Changes to a minibinder against a zinc-ribbon domain protein

The target was a zinc-ribbon domain-containing protein from Gammaproteobacteria.

Target sequence: MPVHGTVEAVMDTLEGAKEVAKVIRQSGYLLEKSDLKRVLADLTASVSEAKMELTLLQDVIEEKDAELIRMHEAIVYRGNLKRRGDGYYKTLDGRPFGQPYCSYCWEKDSHLFHLHNKILSRDTRVCPHCKNEYQAVRTPFLDAVNVA

Starting binder: DKKIKKEIERESSILEFLEELLEWLLDDDATVDEDEFKDIKKEYKEFKKDSDNPILKFLLEFIWNFFKKKFKDDDGDDDFFDDQ

Modelled complex:
């Protein structure tokens, strides 16, 4: 649920409460006590509804904050991965190292899956998730001191 | 979004304060002593000062006028709900 739609619901409820109060003011406060209590009860219901809608807005904002944190972590992790050949690698001092990650899964959905050797083929690596195949020479295992 | 969260907390507190005032207004048996009235008046002034929402400011002033009229302790003879 988008944040601006939830804000609009709160404001609409508060506008409704304001209109109820205007009826009392326009009457010059001359309503009978029983009518005034009824209008005040309606106002109480509107205030309670606005409170409830504001709680829902808080929940939506917390959910959006959690999503932003996840996206920030993905961006930071993306900045620490470097593509080399057909694979992605973690970096050490800006240099790629280690076991390659599947480039398709990372580029499509930011999912990290290590490539594995295909059974009975030493020249082919396969992603266990998307099943894409890559040439081993394009997805080498890199140790920490290997830059090229 | 820290700014938005703080504003939402403030507006929620104002709405809770209004709800409490309205409950006291609707309760025929409610009484407010002098010290309670002074504390509630202080709370009202703080919320009125802090509110940036014109609708909430309007509701604060509107509901406070009823509360003051019903429970005003310094003249005691002018009560908006006083008919019994």
């Amino acid at each position: 649920m988008p944040v601006h739609g939830t804000v609009e619901a709160v404001m609409d409820t508060l506008e409704g409460a304001k209109e109820v109060a205007k009826v009392i003011r326009q009457s010059g406060y001359l309503l009978e006590k029983s009518d005034l209590k009824r209008v005040l009860a309606d106002l109480t219901a509107s205030v309670s509804e606005a409170k409830m809608e504001l709680t829902l807005l808080q929940d939506v904002i917390e959910e959006k904050d959690a999503e932003l944190i996840r996206m920030h972590e993905a961006i930071v992790y993306r900045g620490n991965l470097k593509r080399r050949g057909d694979g992605y690698y973690k970096t050490l001092d800006g240099r790629p190292f280690g076991q390659p990650y599947c480039s398709y899964c990372w580029e499509k959905d930011s999912h990290l899956f290590h490539l594995h050797n295909k059974i009975l083929s030493r020249d082919t690596r396969v992603c266990p998730h998307c099943k894409n195949e890559y040439q081993a020479v394009r997805t080498p295992f890199l140790d920490a001191v290997n830059v090229a | 979004d820290k700014k938005i969260k703080k504003e939402i907390e403030r507006e929620s507190s104002i709405l809770e304060f209004l709800e409490e005032l309205l409950e006291w207004l609707l309760d025929d048996d409610a009484t407010v002593d002098e010290d309670e009235f002074k504390d509630i008046k202080k709370e009202y002034k703080e919320f009125k000062k802090d509110s940036d929402n014109p609708i909430l400011k309007f509701l604060l002033e509107f509901i406070w006028n009823f509360f003051k009229k019903k429970f005003k302790d310094d003249d005691g003879d002018d009560d908006f709900f006083d008919d019994q």

All structures and shifts in binding described here were computed predictions, not measurements.

The first variant carried Ser12Ile in the binder's first helix, where serine had only grazed target Lys51 and Leu54. It ranked better and was kept. Isoleucine settled against Leu54, probably covering a hydrophobic surface that serine was too small and polar to bury.

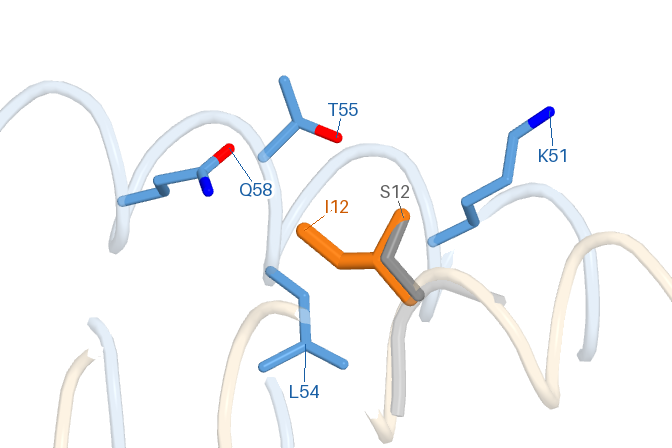
Ser12Ile beside target Lys51, Leu54, Thr55 and Gln58, with the old side chain gray, the new one orange and target residues blue. Only one of the repeated predictions is pictured each time, with dashes for its possible hydrogen bonds; some don't hold up in repeat predictions, and the text doesn't count them.

Glu19Asp/Asp28Glu altered two acids. Binder Glu19 had lain against target Ser48 and Lys51, hydrogen-bonding to one and salt-bridging to the other, while Asp28, in a loop, had paired with target Lys37. The variant ranked worse than the best design so far. Both salt bridges survived, but the shorter Asp19 lost the hydrogen bond and the packing, the likelier source of the cost.

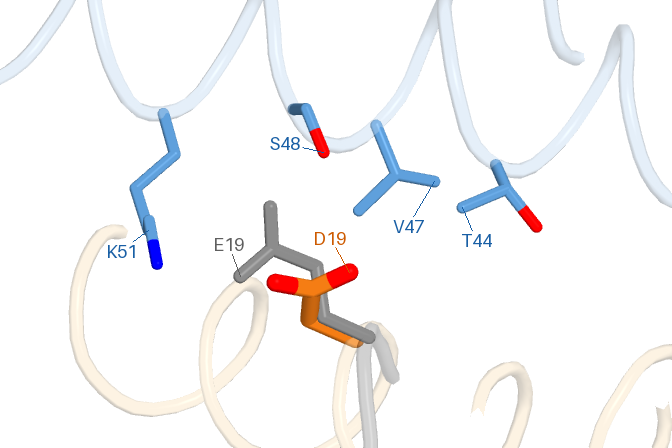
Glu19Asp with target Thr44, Val47, Ser48 and Lys51.

In the binder's third helix, Phe62Tyr added a hydroxyl to a ring resting on target Ala21, Ile24 and Leu43. This ranked far worse. Tyrosine exchanged Leu43 for target Arg25 and hydrogen-bonded to its backbone. The longer side chain may have fitted poorly, though the contacts hardly explained so large a drop.

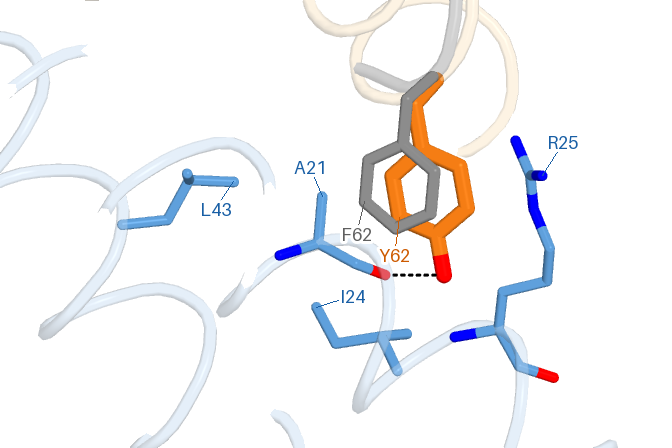
Phe62Tyr among target Ala21, Ile24, Arg25 and Leu43.

Leu18Glu replaced a first-helix leucine that only brushed target Val47. The design ranked far worse, and it could not be placed reliably on the target. Perhaps the leucine supported the binder's own core, where a charge would be costly to bury.

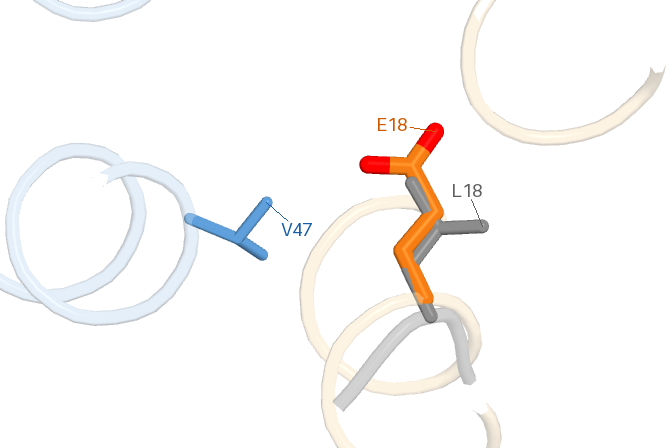
Leu18Glu near target Val47.

Next came Phe58Tyr, at a third-helix ring lying against target Lys18, Ala21 and Arg25. The ranking was essentially unchanged, so phenylalanine stayed. Tyrosine lost Ala21 but still lay along the lysine and arginine, whose long aliphatic stems probably suited either ring.

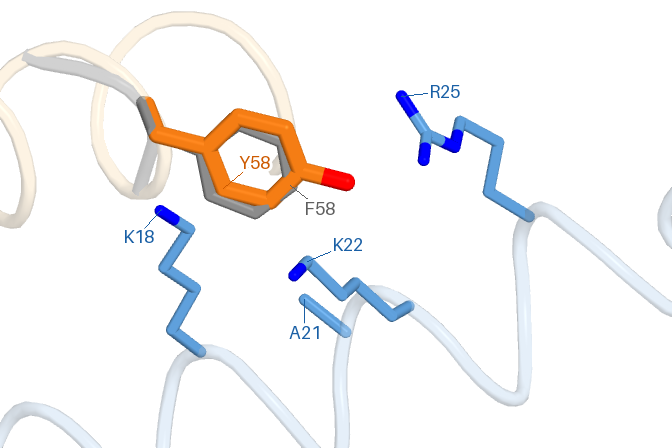
Phe58Tyr with target Lys18, Ala21, Lys22 and Arg25.

Asp1Ser/Leu26Ile changed the binder's N-terminal residue, which had no stable partner, and a first-helix leucine touching target Lys37 and Leu40. The pair ranked better, and both were carried forward. Ser1 hydrogen-bonded to target Asp65, Ile26 retained Leu40, and binder Lys5 gained contact with target Glu62. Removing an acid near this acidic patch may have helped, but neither change was tested alone.

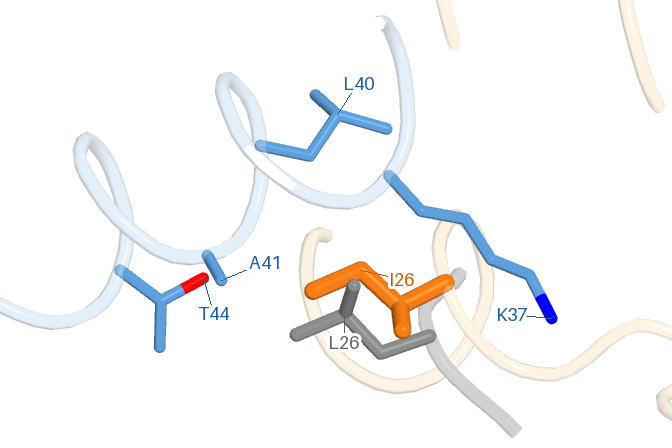
Leu26Ile beside target Lys37, Leu40, Ala41 and Thr44.

Phe58Tyr/Lys69Asn revisited the ring on target Lys18, Ala21 and Arg25 and also replaced a third-helix lysine with no lasting target contact. It ranked level with the best design so far and was set aside. Tyrosine again gave up Ala21, and Asn69 found no partner.

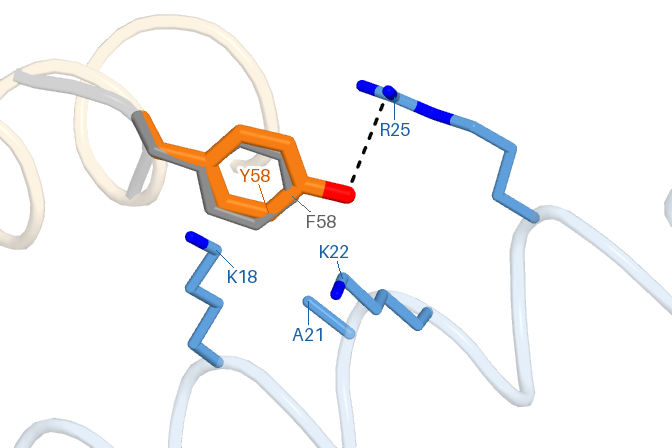
Phe58Tyr against target Lys18, Ala21, Lys22 and Arg25.

Leu15Ile moved the branch point of a first-helix side chain seated on target Val47, Ala50 and Lys51. It made no clear difference to the ranking and was not kept. Isoleucine reached the same residues, suggesting that a similarly sized aliphatic group would serve.

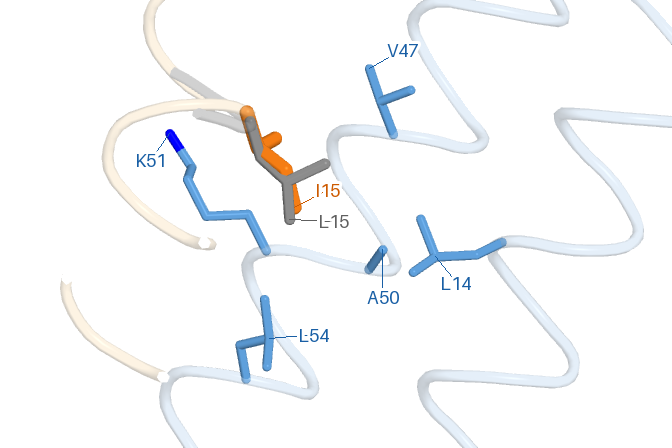
Leu15Ile among target Leu14, Val47, Ala50, Lys51 and Leu54.

Leu15Phe/Glu19Asp enlarged that same leucine and shortened the glutamate engaging target Ser48 and Lys51. Together they ranked far worse. Phenylalanine additionally reached target Leu14 and Leu54, Asp19 kept only its salt bridge, and binder Lys5 lost a bridge to target Glu62. The ring may have wedged the helices apart, compounding any cost of the shorter acid.

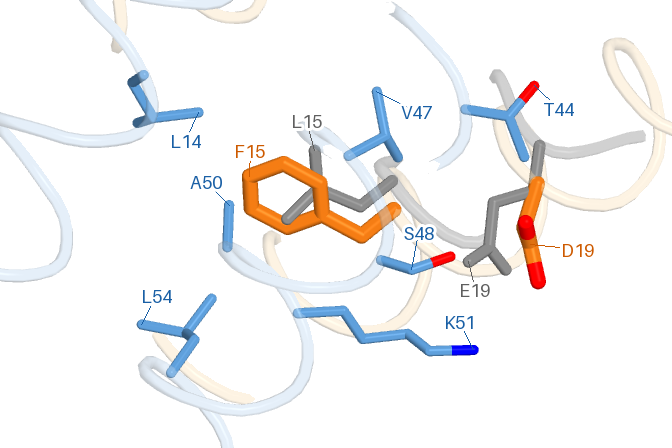
Leu15Phe/Glu19Asp with target Leu14, Val47, Ser48, Lys51 and Leu54.

In Leu22His/Phe58Gln, polar residues replaced a first-helix leucine on target Leu43, Thr44 and Val47 and the ring on target Lys18, Ala21 and Arg25. The result ranked far worse. His22 touched target Leu40 and hydrogen-bonded to Thr44 but left Leu43 and Val47, while Gln58 held only Lys18. The hydrogen bond apparently could not repay the hydrophobic packing lost from both binder helices.

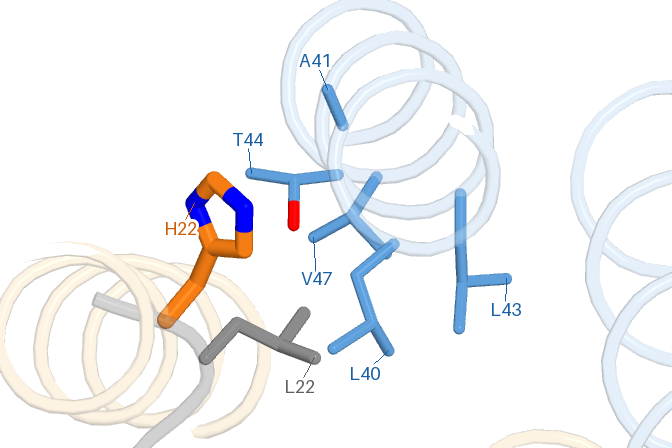
Leu22His among target Leu40, Ala41, Leu43, Thr44 and Val47.

Ile4Met lengthened a residue early in the first helix that just reached target Ile61. It ranked about the same and was dropped. Methionine made fuller contact with Ile61, but binder Ser1 lost its hydrogen bond to target Asp65, so small effects may have cancelled.

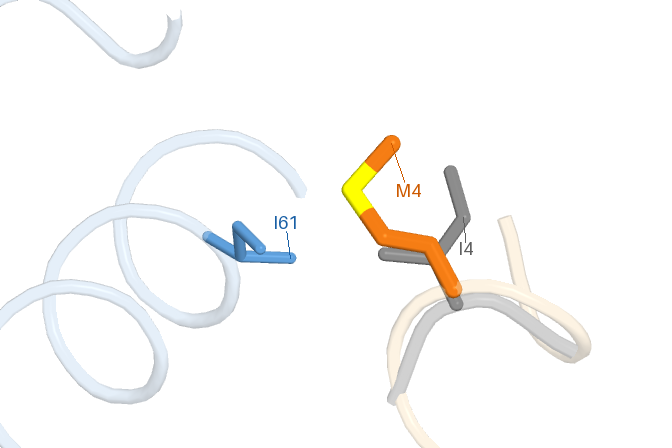
Ile4Met next to target Ile61.

Lys45Leu/Phe62Thr combined a second-helix position lacking steady target contact with the ring that now lay on target Ala21, Ile24 and Arg25. This variant ranked better and became the best design so far. Threonine kept Ala21 and Arg25 and hydrogen-bonded to the arginine, while binder Leu25 and Phe66 gained target Leu40 and Gly28, respectively. A smaller residue may have let the helices seat more closely. Leu45 stayed off the interface but could have contributed by stabilizing the fold.

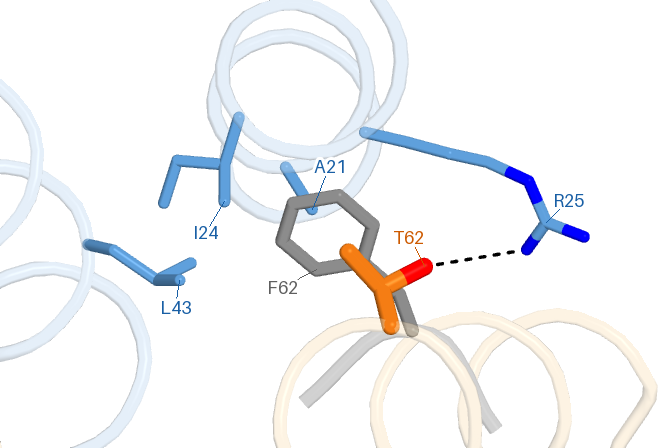
Phe62Thr among target Ala21, Ile24, Arg25 and Leu43.

Lys5Glu/Phe58Gln reversed the charge of a first-helix lysine that touched target Ile61 and paired with Asp65, and removed the ring now spanning target Lys18, Ala21, Lys22 and Arg25. It ranked worse. Glu5 kept Ile61 but sat near the like-charged Asp65, and Gln58 again reached only Lys18. The lost ring packing was a plausible cause, with the role of repulsion uncertain.

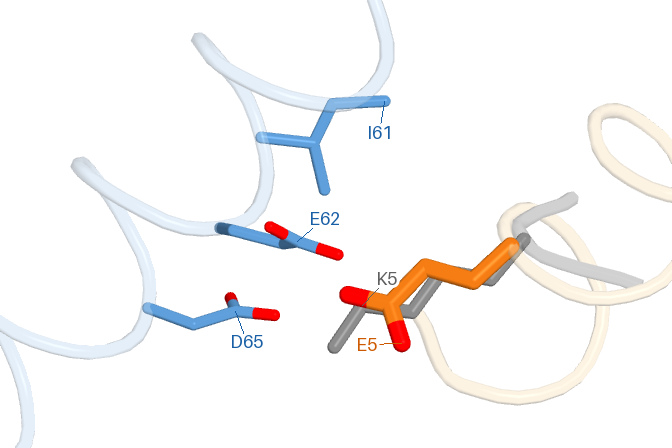
Lys5Glu beside target Ile61, Glu62 and Asp65.

Leu22Asp/Ile55Thr changed the leucine on target Leu43, Thr44 and Val47 and a third-helix isoleucine on target Leu14, Glu15 and Lys18. The combination ranked far worse, and no dependable model of the complex emerged. A carboxylate facing that hydrophobic patch was probably costly, although the threonine may have shared the blame.

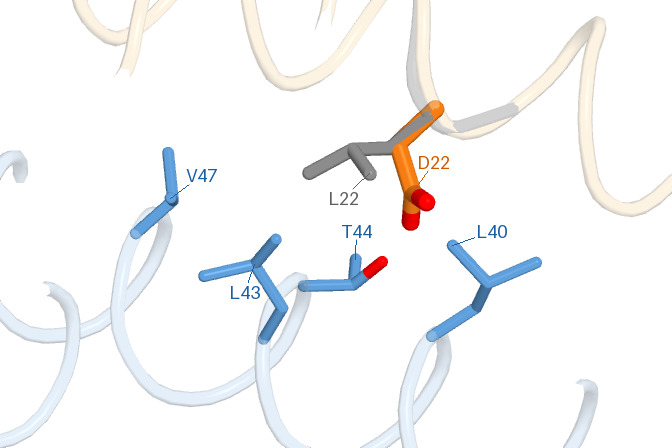
Leu22Asp, with the variant laid onto the earlier design's pose, beside target Leu40, Leu43, Thr44 and Val47.

Leu22Met put a more flexible side chain in the same leucine's place. The ranking held steady, and leucine was retained. Methionine covered target Leu43, Thr44 and Val47 as before, consistent with a site that cared more about hydrophobicity than exact shape.

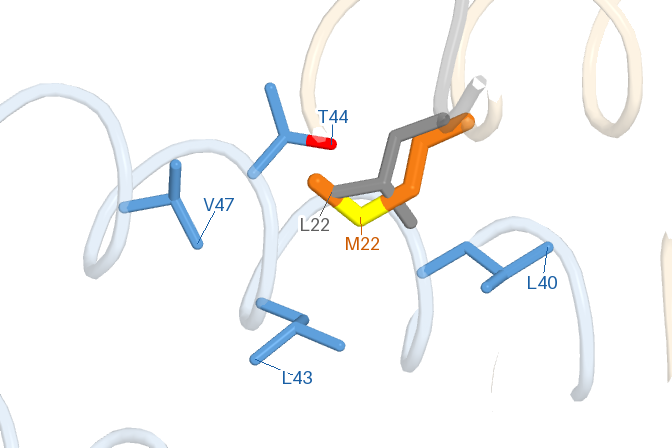
Leu22Met with target Leu40, Leu43, Thr44 and Val47.

Lys5Asp/Glu61Ala replaced the lysine on target Ile61 and Asp65 and a third-helix glutamate that skimmed target Arg25. It ranked on a par with the best design so far and was not adopted. Asp5 lost Ile61 and brought its negative charge near Asp65, while Ala61 had no stable partner. Unless the alanine compensated, the salt bridge mattered little, pointing to Phe58Gln as the main liability in Lys5Glu/Phe58Gln.

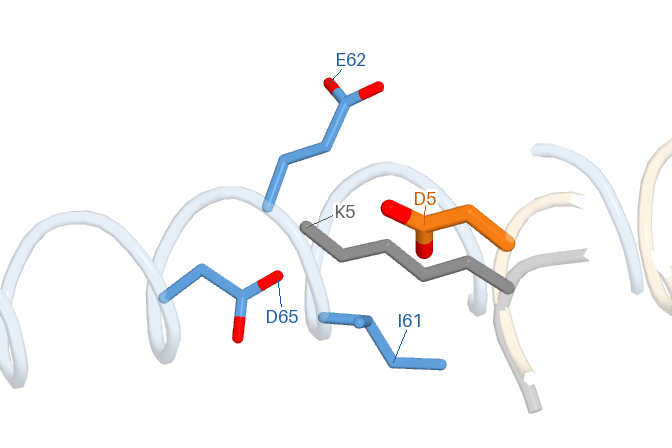
Lys5Asp beside target Ile61, Glu62 and Asp65.

The best design overall carried Asp1Ser/Ser12Ile/Leu26Ile/Lys45Leu/Phe62Thr. It ranked far better than the start, with a confidently predicted interface.

Final binder: SKKIKKEIEREISILEFLEELLEWLIDDDATVDEDEFKDIKKEYLEFKKDSDNPILKFLLETIWNFFKKKFKDDDGDDDFFDDQ

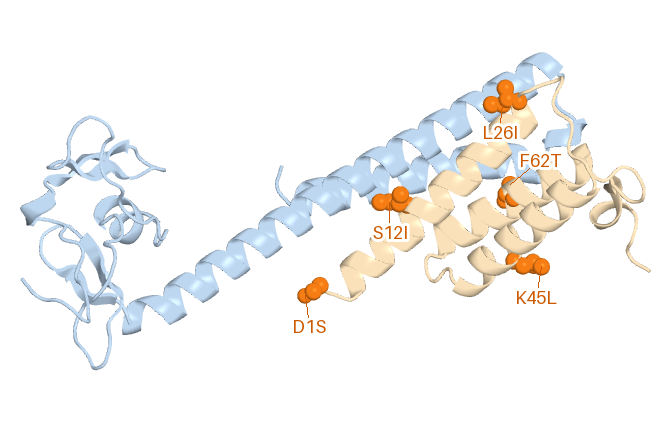
The final complex, with the target pale blue, the binder pale orange and side chains that differ from the start as orange spheres.

Against this target, the predictions favored hydrophobic faces on the binder's first and third helices. The first did best with aliphatic side chains: isoleucine at 12 on target Leu54, leucine or isoleucine at 15 on target Val47 and Ala50, and leucine or methionine at 22 on target Leu43 and Val47. Alongside them, leucine was preferred at 18, and at 19 a glutamate long enough to reach both target Ser48 and Lys51.

On the third helix, the predictions favored an aromatic ring at 58 along target Lys18 and Arg25, and a small threonine at 62, tested only together with Leu45. Binder Ile55, Leu59, Ile63 and Phe66 completed that face. They disfavored glutamate at 18 and tyrosine at 62 and, on the evidence of paired changes, histidine or aspartate at 22, phenylalanine at 15, aspartate at 19 and glutamine at 58.